The target was an SCP2 domain-containing protein from Thermoanaerobaculum, with this sequence: MELAKLFSQEGGEALRAAINAQERWQKEAAGWTAALGLVVEQSAGSQALLVKLENGTCQEVRPVAEAELEHADFVLRGSESLWRGILSGQVDPVGAVFMGKLKVARGNVMALSARTGAARLLLETAKGVLEGLA

The starting design was a 65-residue minibinder: DEVEIFYDKEYNTIYIRYKKPDPENEDGYRVIIAKFNKDTKEYDFYELDKDGISQPISKEDVILN

The predicted pose of the binder on its target:
Amino acid sequence: MELAKLFSQEGGEALRAAINAQERWQKEAAGWTAALGLVVEQSAGSQALLVKLENGTCQEVRPVAEAELEHADFVLRGSESLWRGILSGQVDPVGAVFMGKLKVARGNVMALSARTGAARLLLETAKGVLEGLA
Amino acid sequence: DEVEIFYDKEYNTIYIRYKKPDPENEDGYRVIIAKFNKDTKEYDFYELDKDGISQPISKEDVILN
Repeated sequence: MELAKLFSQEGGEALRAAINAQERWQKEAAGWTAALGLVVEQSAGSQALLVKLENGTCQEVRPVAEAELEHADFVLRGSESLWRGILSGQVDPVGAVFMGKLKVARGNVMALSARTGAARLLLETAKGVLEGLA
Repeated sequence: DEVEIFYDKEYNTIYIRYKKPDPENEDGYRVIIAKFNKDTKEYDFYELDKDGISQPISKEDVILN
């Protein structure tokens, strides 16, 4: 599994389109306006993905430098191996937060917990996108 | 020392975190997942290993001490 394929312009656009096509997303993300950052820690830096939501619609998903997440509402940060586990379906992301392995580096954990359904669907959709990329 | 519980009602799953009384423990916490099984009408229990992967455990292993 190569996370770089998801953390790319192509991967980001594929995720944006796929999540908006999900019927469940309309319910799970209803009314949610937020900027989310997904950060993968690496030995020589990080990879990051910005996900912009406006009123339940995913407006943009693109790779960014971690510094560009300064104003994100939520940032989820974890190791590369952890993200591989999450995006392969082996690791429960809520469980990973509880363990402290997936850190809510920015944003209120309780506020994010109100949107766990949307967050899980986003990660499940990202798994499908990653599997579809050649 | 405290037990922390979170119920994810959309997935009918209970997350339980508590500090294991073992000063040699690297993480200092156990994380248990209780997932409701509609077929048996009982909860199935799992413990997260160090990599965050769910490992089946018995109900006896959930007892807090």

The site centered on a hydrophobic, helical stretch of the target formed by V94, G95, F98 and M99, with charged D92 and R120 nearby. The binder covered it with side chains from its strands. Binder Y15 lay against target D92, V94, G95 and F98 and hydrogen-bonded to D92 and R120. Binder F6, R17 and V31 also met target F98, while binder L48 rested on target G95 and M99. At the polar edge, binder D8 formed a salt bridge with target R120.

All structures and binding effects were computed rather than measured, using a model's score for the interface. Each mutant was compared with the current lead, the best design up to that point.

The first mutant combined E10->D and G52->V, and predicted binding was improved. Binder G52, which has no side chain, had only grazed the target, whereas valine packed against target V91, A96, M99 and K101. Binder I53 gained contact with target Q90, and binder I33 eased away from target D92. The shorter acid at position 10 remained near the like charge of target E28. The new hydrophobic packing seemed the likelier source of the gain, although the mutations were not tested separately. Both were carried forward.

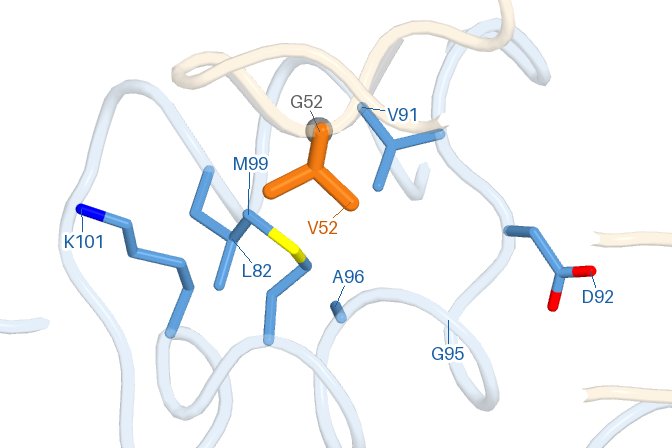
G52->V is shown with target V91, A96, M99 and K101, with the old side chain in gray, the new one in orange and target residues in blue. Each close-up shows one of several predicted models, with close polar atoms joined by dashes; the description keeps to bonds found in a majority of the models.

Y11->V, made alone, was predicted to be helpful. The binder's tyrosine had hydrogen-bonded to target R24 and leaned on target R120. Valine gave up the hydrogen bond but kept the R120 contact, and neighboring binder D10 gained a hydrogen bond to the backbone of target G117. A smaller side chain may have let this loop settle more favorably, repaying the lost bond. This mutant became the current lead.

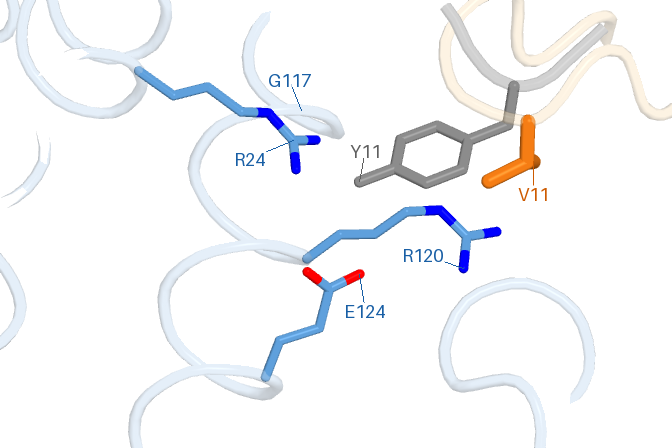
Y11->V is shown beside target R24, G117, R120 and E124.

With I33->N and V52->Y, predicted binding was greatly reduced, and the lead was kept. The model could not place this mutant reliably, so only the old contacts offered clues. Binder V52 had fitted among target V91, A96, M99 and K101, where a tyrosine ring may have been too large. Binder I33 had only brushed target D92, but asparagine favors strands less than isoleucine does and could have contributed.

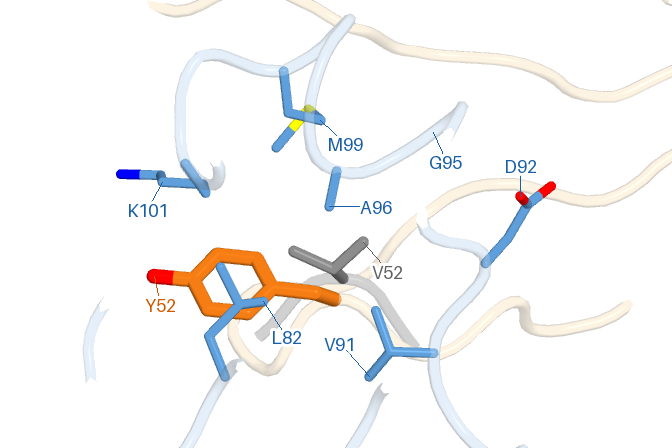
V52->Y is shown among target V91, A96, M99 and K101.

The mutant carrying D10->K and V31->M was far inferior by the score and had no dependable binding geometry. Lysine might look attractive near target E28, but it removed the aspartate that bonded to the target's G117 backbone. Meanwhile, a long, flexible methionine replaced the binder's compact valine against target F98 and M99. Either change could have been responsible, and neither was kept.

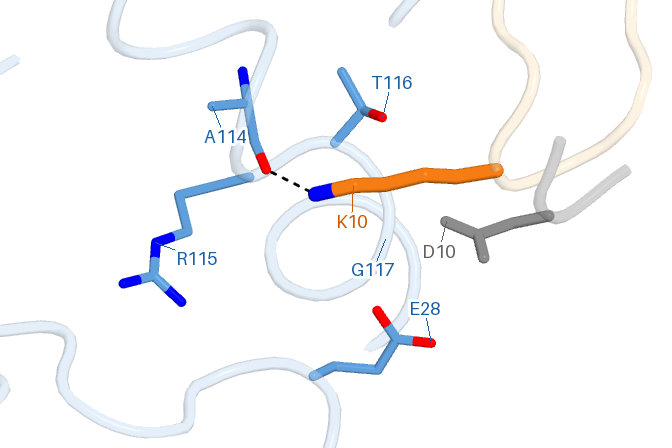
D10->K is shown near target E28, T116 and G117.

Pairing D10->R with L48->E was predicted to be very harmful, leaving the binder's placement uncertain. Arginine, like lysine, reversed the charge at position 10 and could not accept a hydrogen bond as aspartate can. Glutamate put a charge where binder L48 had covered target G95 and M99. Burying a carboxylate without a partner is generally costly, which made this another plausible cause.

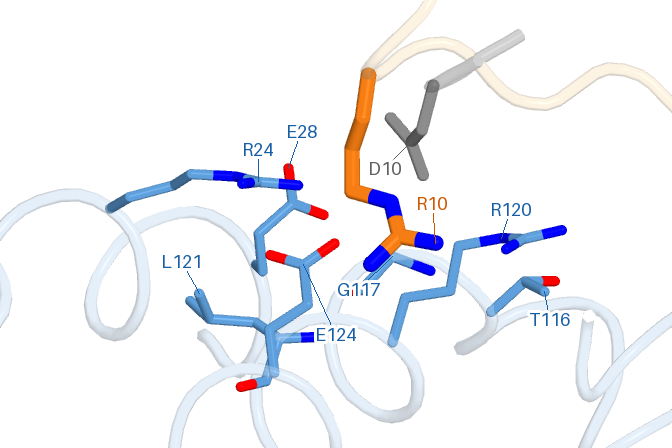
D10->R is overlaid on the lead's pose, with target R24, E28, G117 and R120.

Next came L48->F and D49->Y, for which predicted binding was sharply reduced. No trustworthy complex emerged. Phenylalanine preserved the hydrophobic character of binder position 48, but its rigid ring may not have fitted against target G95 and M99 as leucine had. Binder D49 had scarcely reached target M99, so its contacts said little about the effect of a second ring there.

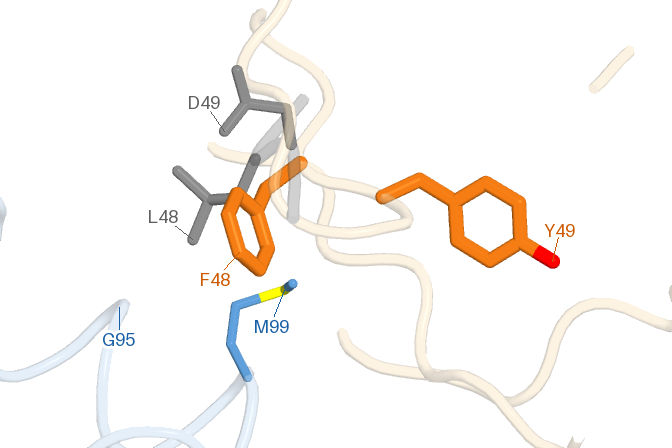
L48->F and D49->Y are overlaid on the lead's pose, beside target G95 and M99.

D22->G together with V52->G was inferior by the score. Binder position 22 made no consistent target contact with either residue. Returning position 52 to glycine gave up the packing on target V91, A96, M99 and K101, and binder V31 lost its contact with target F98. A new backbone hydrogen bond between binder K50 and target K101 did not compensate. This supported a role for V52, though an effect of glycine on the loop at position 22 could not be excluded.

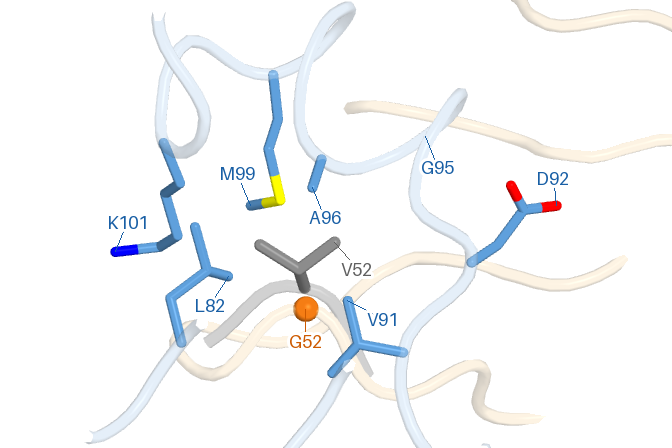
V52->G is shown with target V91, A96, M99 and K101.

When D10->E was combined with D49->F, predicted binding was reduced. The binder's longer glutamate formed a salt bridge with target R24, but it lost the hydrogen bond to target G117 and stayed close to target E28. Phenylalanine at binder position 49 hardly engaged target M99, much like the aspartate before it. Binder N25 and Y29 also gained hydrogen bonds, to target K101 and the M99 backbone respectively. The contacts did not clearly explain the loss, and they showed that added polar bonds need not mean a better prediction.

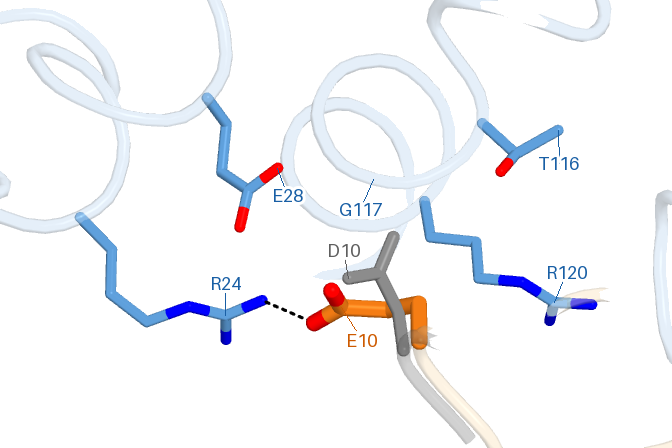
D10->E is shown near target R24, E28, G117 and R120.

D8->A and L48->W gave a mutant that was far inferior by the score. Alanine removed the acid that paired with target R120, while tryptophan brought the largest side chain to the binder's contact with target G95 and M99. Lost charge pairing and crowding were both reasonable explanations, but the modelled complex was too uncertain to distinguish them.

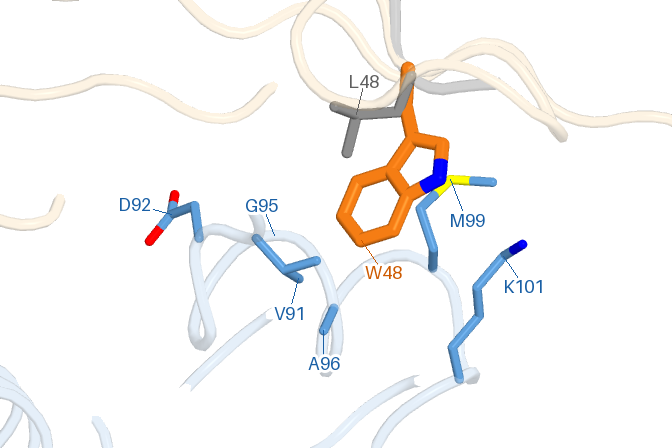
L48->W is shown with target G95, A96, M99 and K101.

For F6->E with R17->Q, predicted binding was greatly reduced, and the model found no convincing arrangement. Binder F6 had packed against target V94, F98 and S113, and binder R17 had lain against target F98 while hydrogen-bonding to its backbone. The pair thus altered two partners of the same aromatic residue, and a charged glutamate was probably ill suited to that largely nonpolar surface.

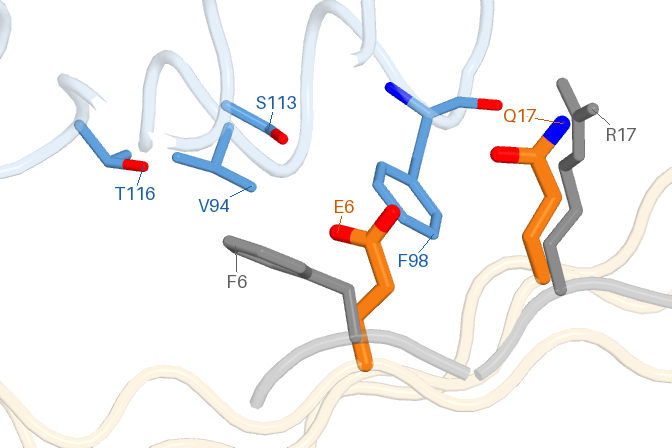
F6->E and R17->Q are overlaid on the lead's pose, with target V94, F98 and S113.

The single mutation F6->L was predicted to be harmful. Leucine still touched target F98 but no longer reached target V94 or S113. Because nothing else was mutated, the loss could be assigned to binder position 6. Hydrophobicity alone was apparently insufficient there, and the broad phenyl ring seemed to span a surface that leucine could only partly cover.

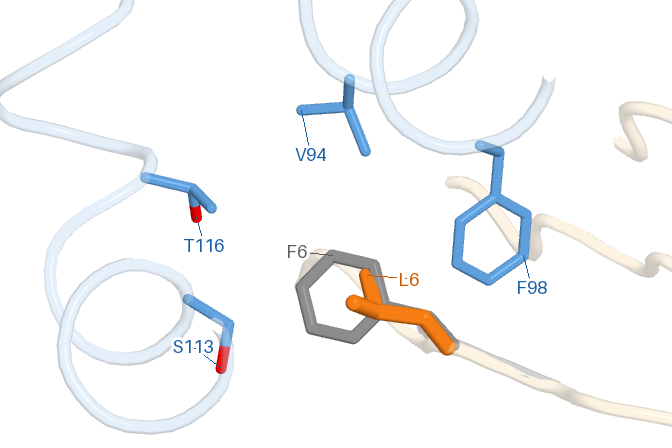
F6->L is shown against target V94, F98, S113 and T116.

Combining F6->S with I33->F left the design far inferior by the score, with no reliable docking position. Small, polar serine was unlikely to replace the binder ring's contacts with target V94, F98 and S113, in keeping with the leucine result. Extra bulk at binder position 33, near target D92, may have added to the damage.

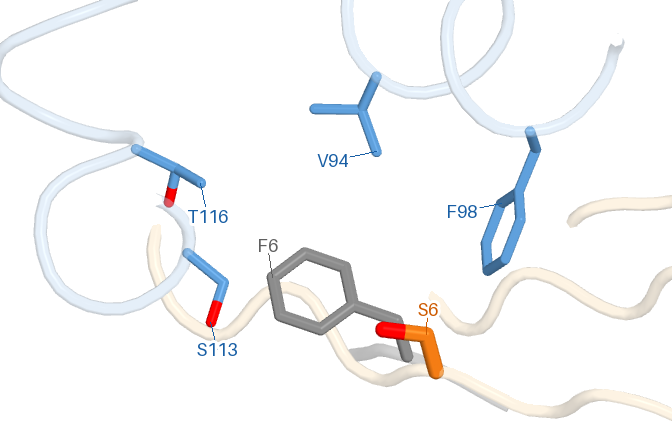
F6->S is shown beside target V94, F98, S113 and T116.

The pair V31->I and L48->R was predicted to be strongly harmful, and its interface could not be modelled with confidence. Both binder positions had touched target M99, with V31 also meeting target F98 and L48 meeting target G95. Isoleucine added only one carbon, whereas arginine brought length and charge to a nonpolar contact. Arginine was therefore the stronger suspect, although L48 had never been changed alone.

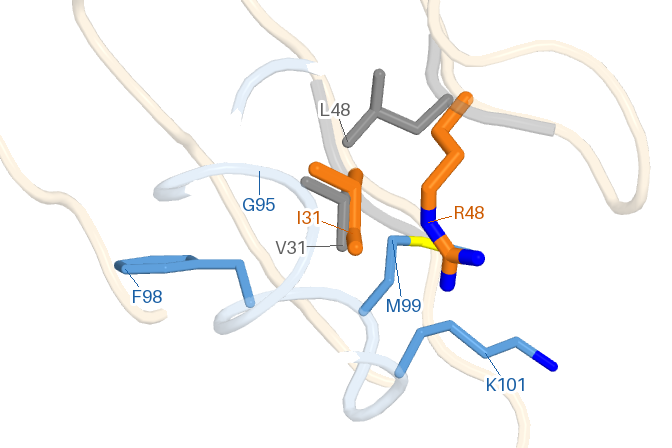
L48->R and V31->I are overlaid on the lead's pose, with target G95, F98, M99 and K101.

After V52->W and I53->V, predicted binding was severely reduced, and the binder had no well-defined position. In the current lead, binder I53 only skimmed target Q90 and V91, so trimming it seemed the milder change. Tryptophan probably overfilled the space among target V91, A96, M99 and K101, as tyrosine may have done earlier.

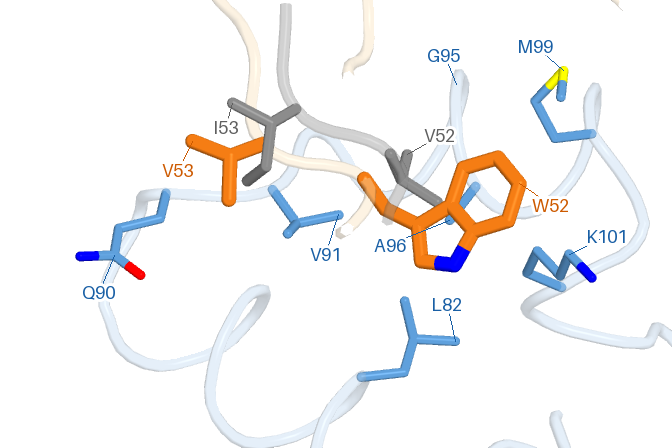
V52->W and I53->V are shown with target Q90, V91, A96, M99 and K101.

The mutant with V11->E and V52->G was inferior by the score. Binder E11 still lay against target R120 but formed no salt bridge with it, and binder D10 lost its hydrogen bond to target G117. Glycine at position 52 kept only faint contact with target V91 and M99. As in the earlier reversion, binder K50 gained a backbone hydrogen bond to target K101 that did not offset the losses.

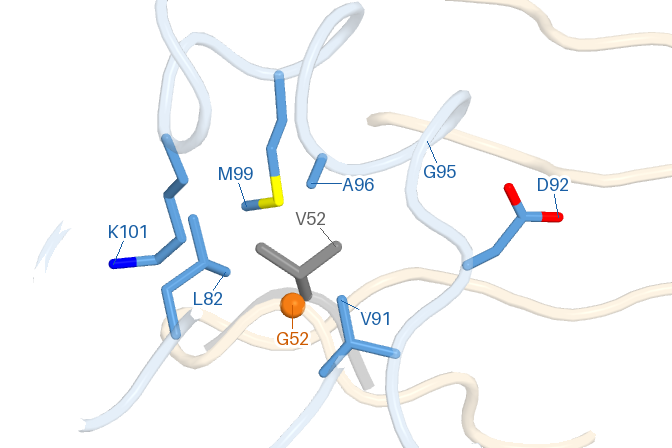
V52->G is shown among target V91, D92, A96, M99 and K101.

D51->W, on its own, was predicted to be very harmful. Binder D51 sat in a loop and had only grazed target V91, and the mutant could not be placed with any certainty, so the contacts did not explain the size of the loss. Aspartate often supports tight turns, and a bulky tryptophan may have disturbed the loop that positions binder V52.

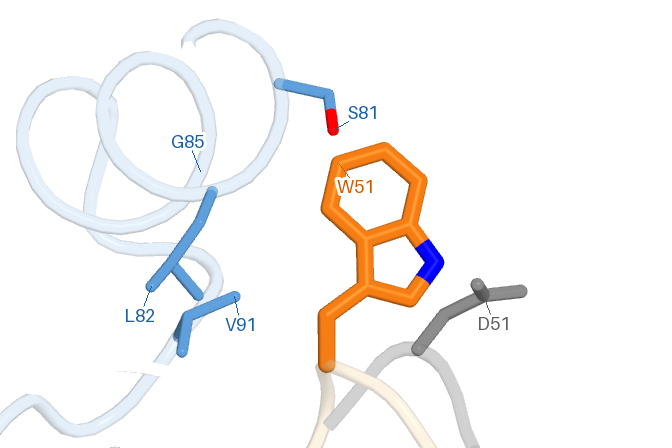
D51->W is shown near target S81, L82, G85 and V91.

Y29->I and I33->L were introduced together, and the mutant was superior by the score. Binder Y29 had made no lasting target contact, while isoleucine lightly touched target F98. Leucine at binder position 33 brushed target D92 much as isoleucine had. These small differences did not explain the gain. Both residues shared a strand with binder V31 and might have adjusted how it sat, but neither could be credited alone. Both were carried into the new current lead.

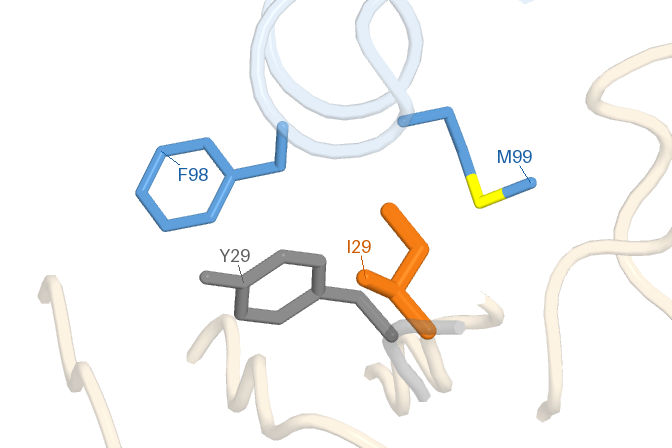
Y29->I is shown beside target F98 and M99.

With E4->I and K50->E, predicted binding was essentially unchanged, and the lead was kept. Binder position 4 made no persistent target contact before or after, and position 50 only skimmed target M99 and K101 with either charge. Both positions were probably too peripheral for these mutations to matter much.

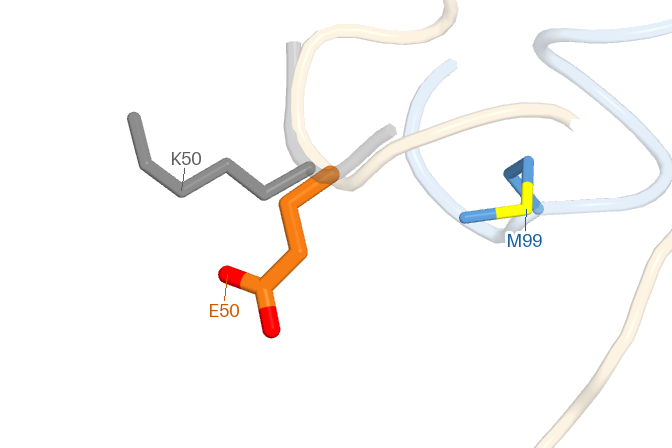
K50->E is shown near target M99.

The best design overall carried E10->D, Y11->V, Y29->I, I33->L and G52->V. It was far superior to the starting design by the score, and its interface was modelled with confidence. Its sequence was: DEVEIFYDKDVNTIYIRYKKPDPENEDGIRVILAKFNKDTKEYDFYELDKDVISQPISKEDVILN

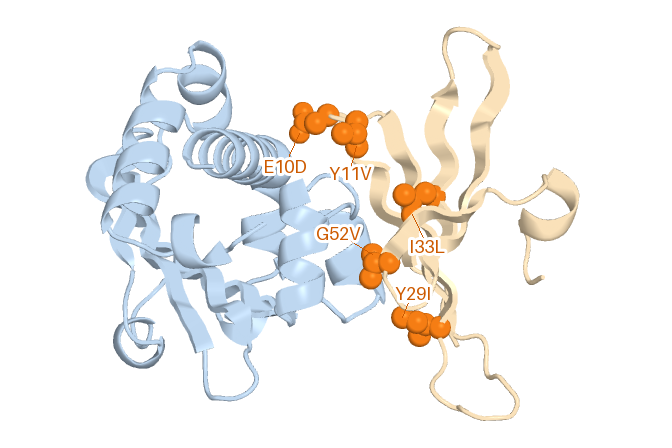
The final complex is shown with the target in pale blue, the binder in pale orange and the side chains that differ from the start as orange spheres.

Taken together, the predictions favored a binder that covered target V94, G95, F98 and M99 with nonpolar side chains of well-matched size: a phenyl ring at binder position 6, valine at 31 and leucine at 48, with a compact valine at 52 extending the packing to target V91 and A96. Binder Y15, never mutated, linked this patch to target D92 and R120, and binder R17 lay against target F98. At the polar edge, the favored design kept binder D8 paired with target R120, a short acid at position 10 bonded to the target's G117 backbone, and a small valine at 11.

The predictions disfavored a smaller side chain at binder position 6 and tryptophan at 51, each shown by a single mutation. On the weaker evidence of paired mutations, they also argued against charges or aromatic rings at 48, glycine or large rings at 52, a positive charge at 10 and loss of the acid at 8.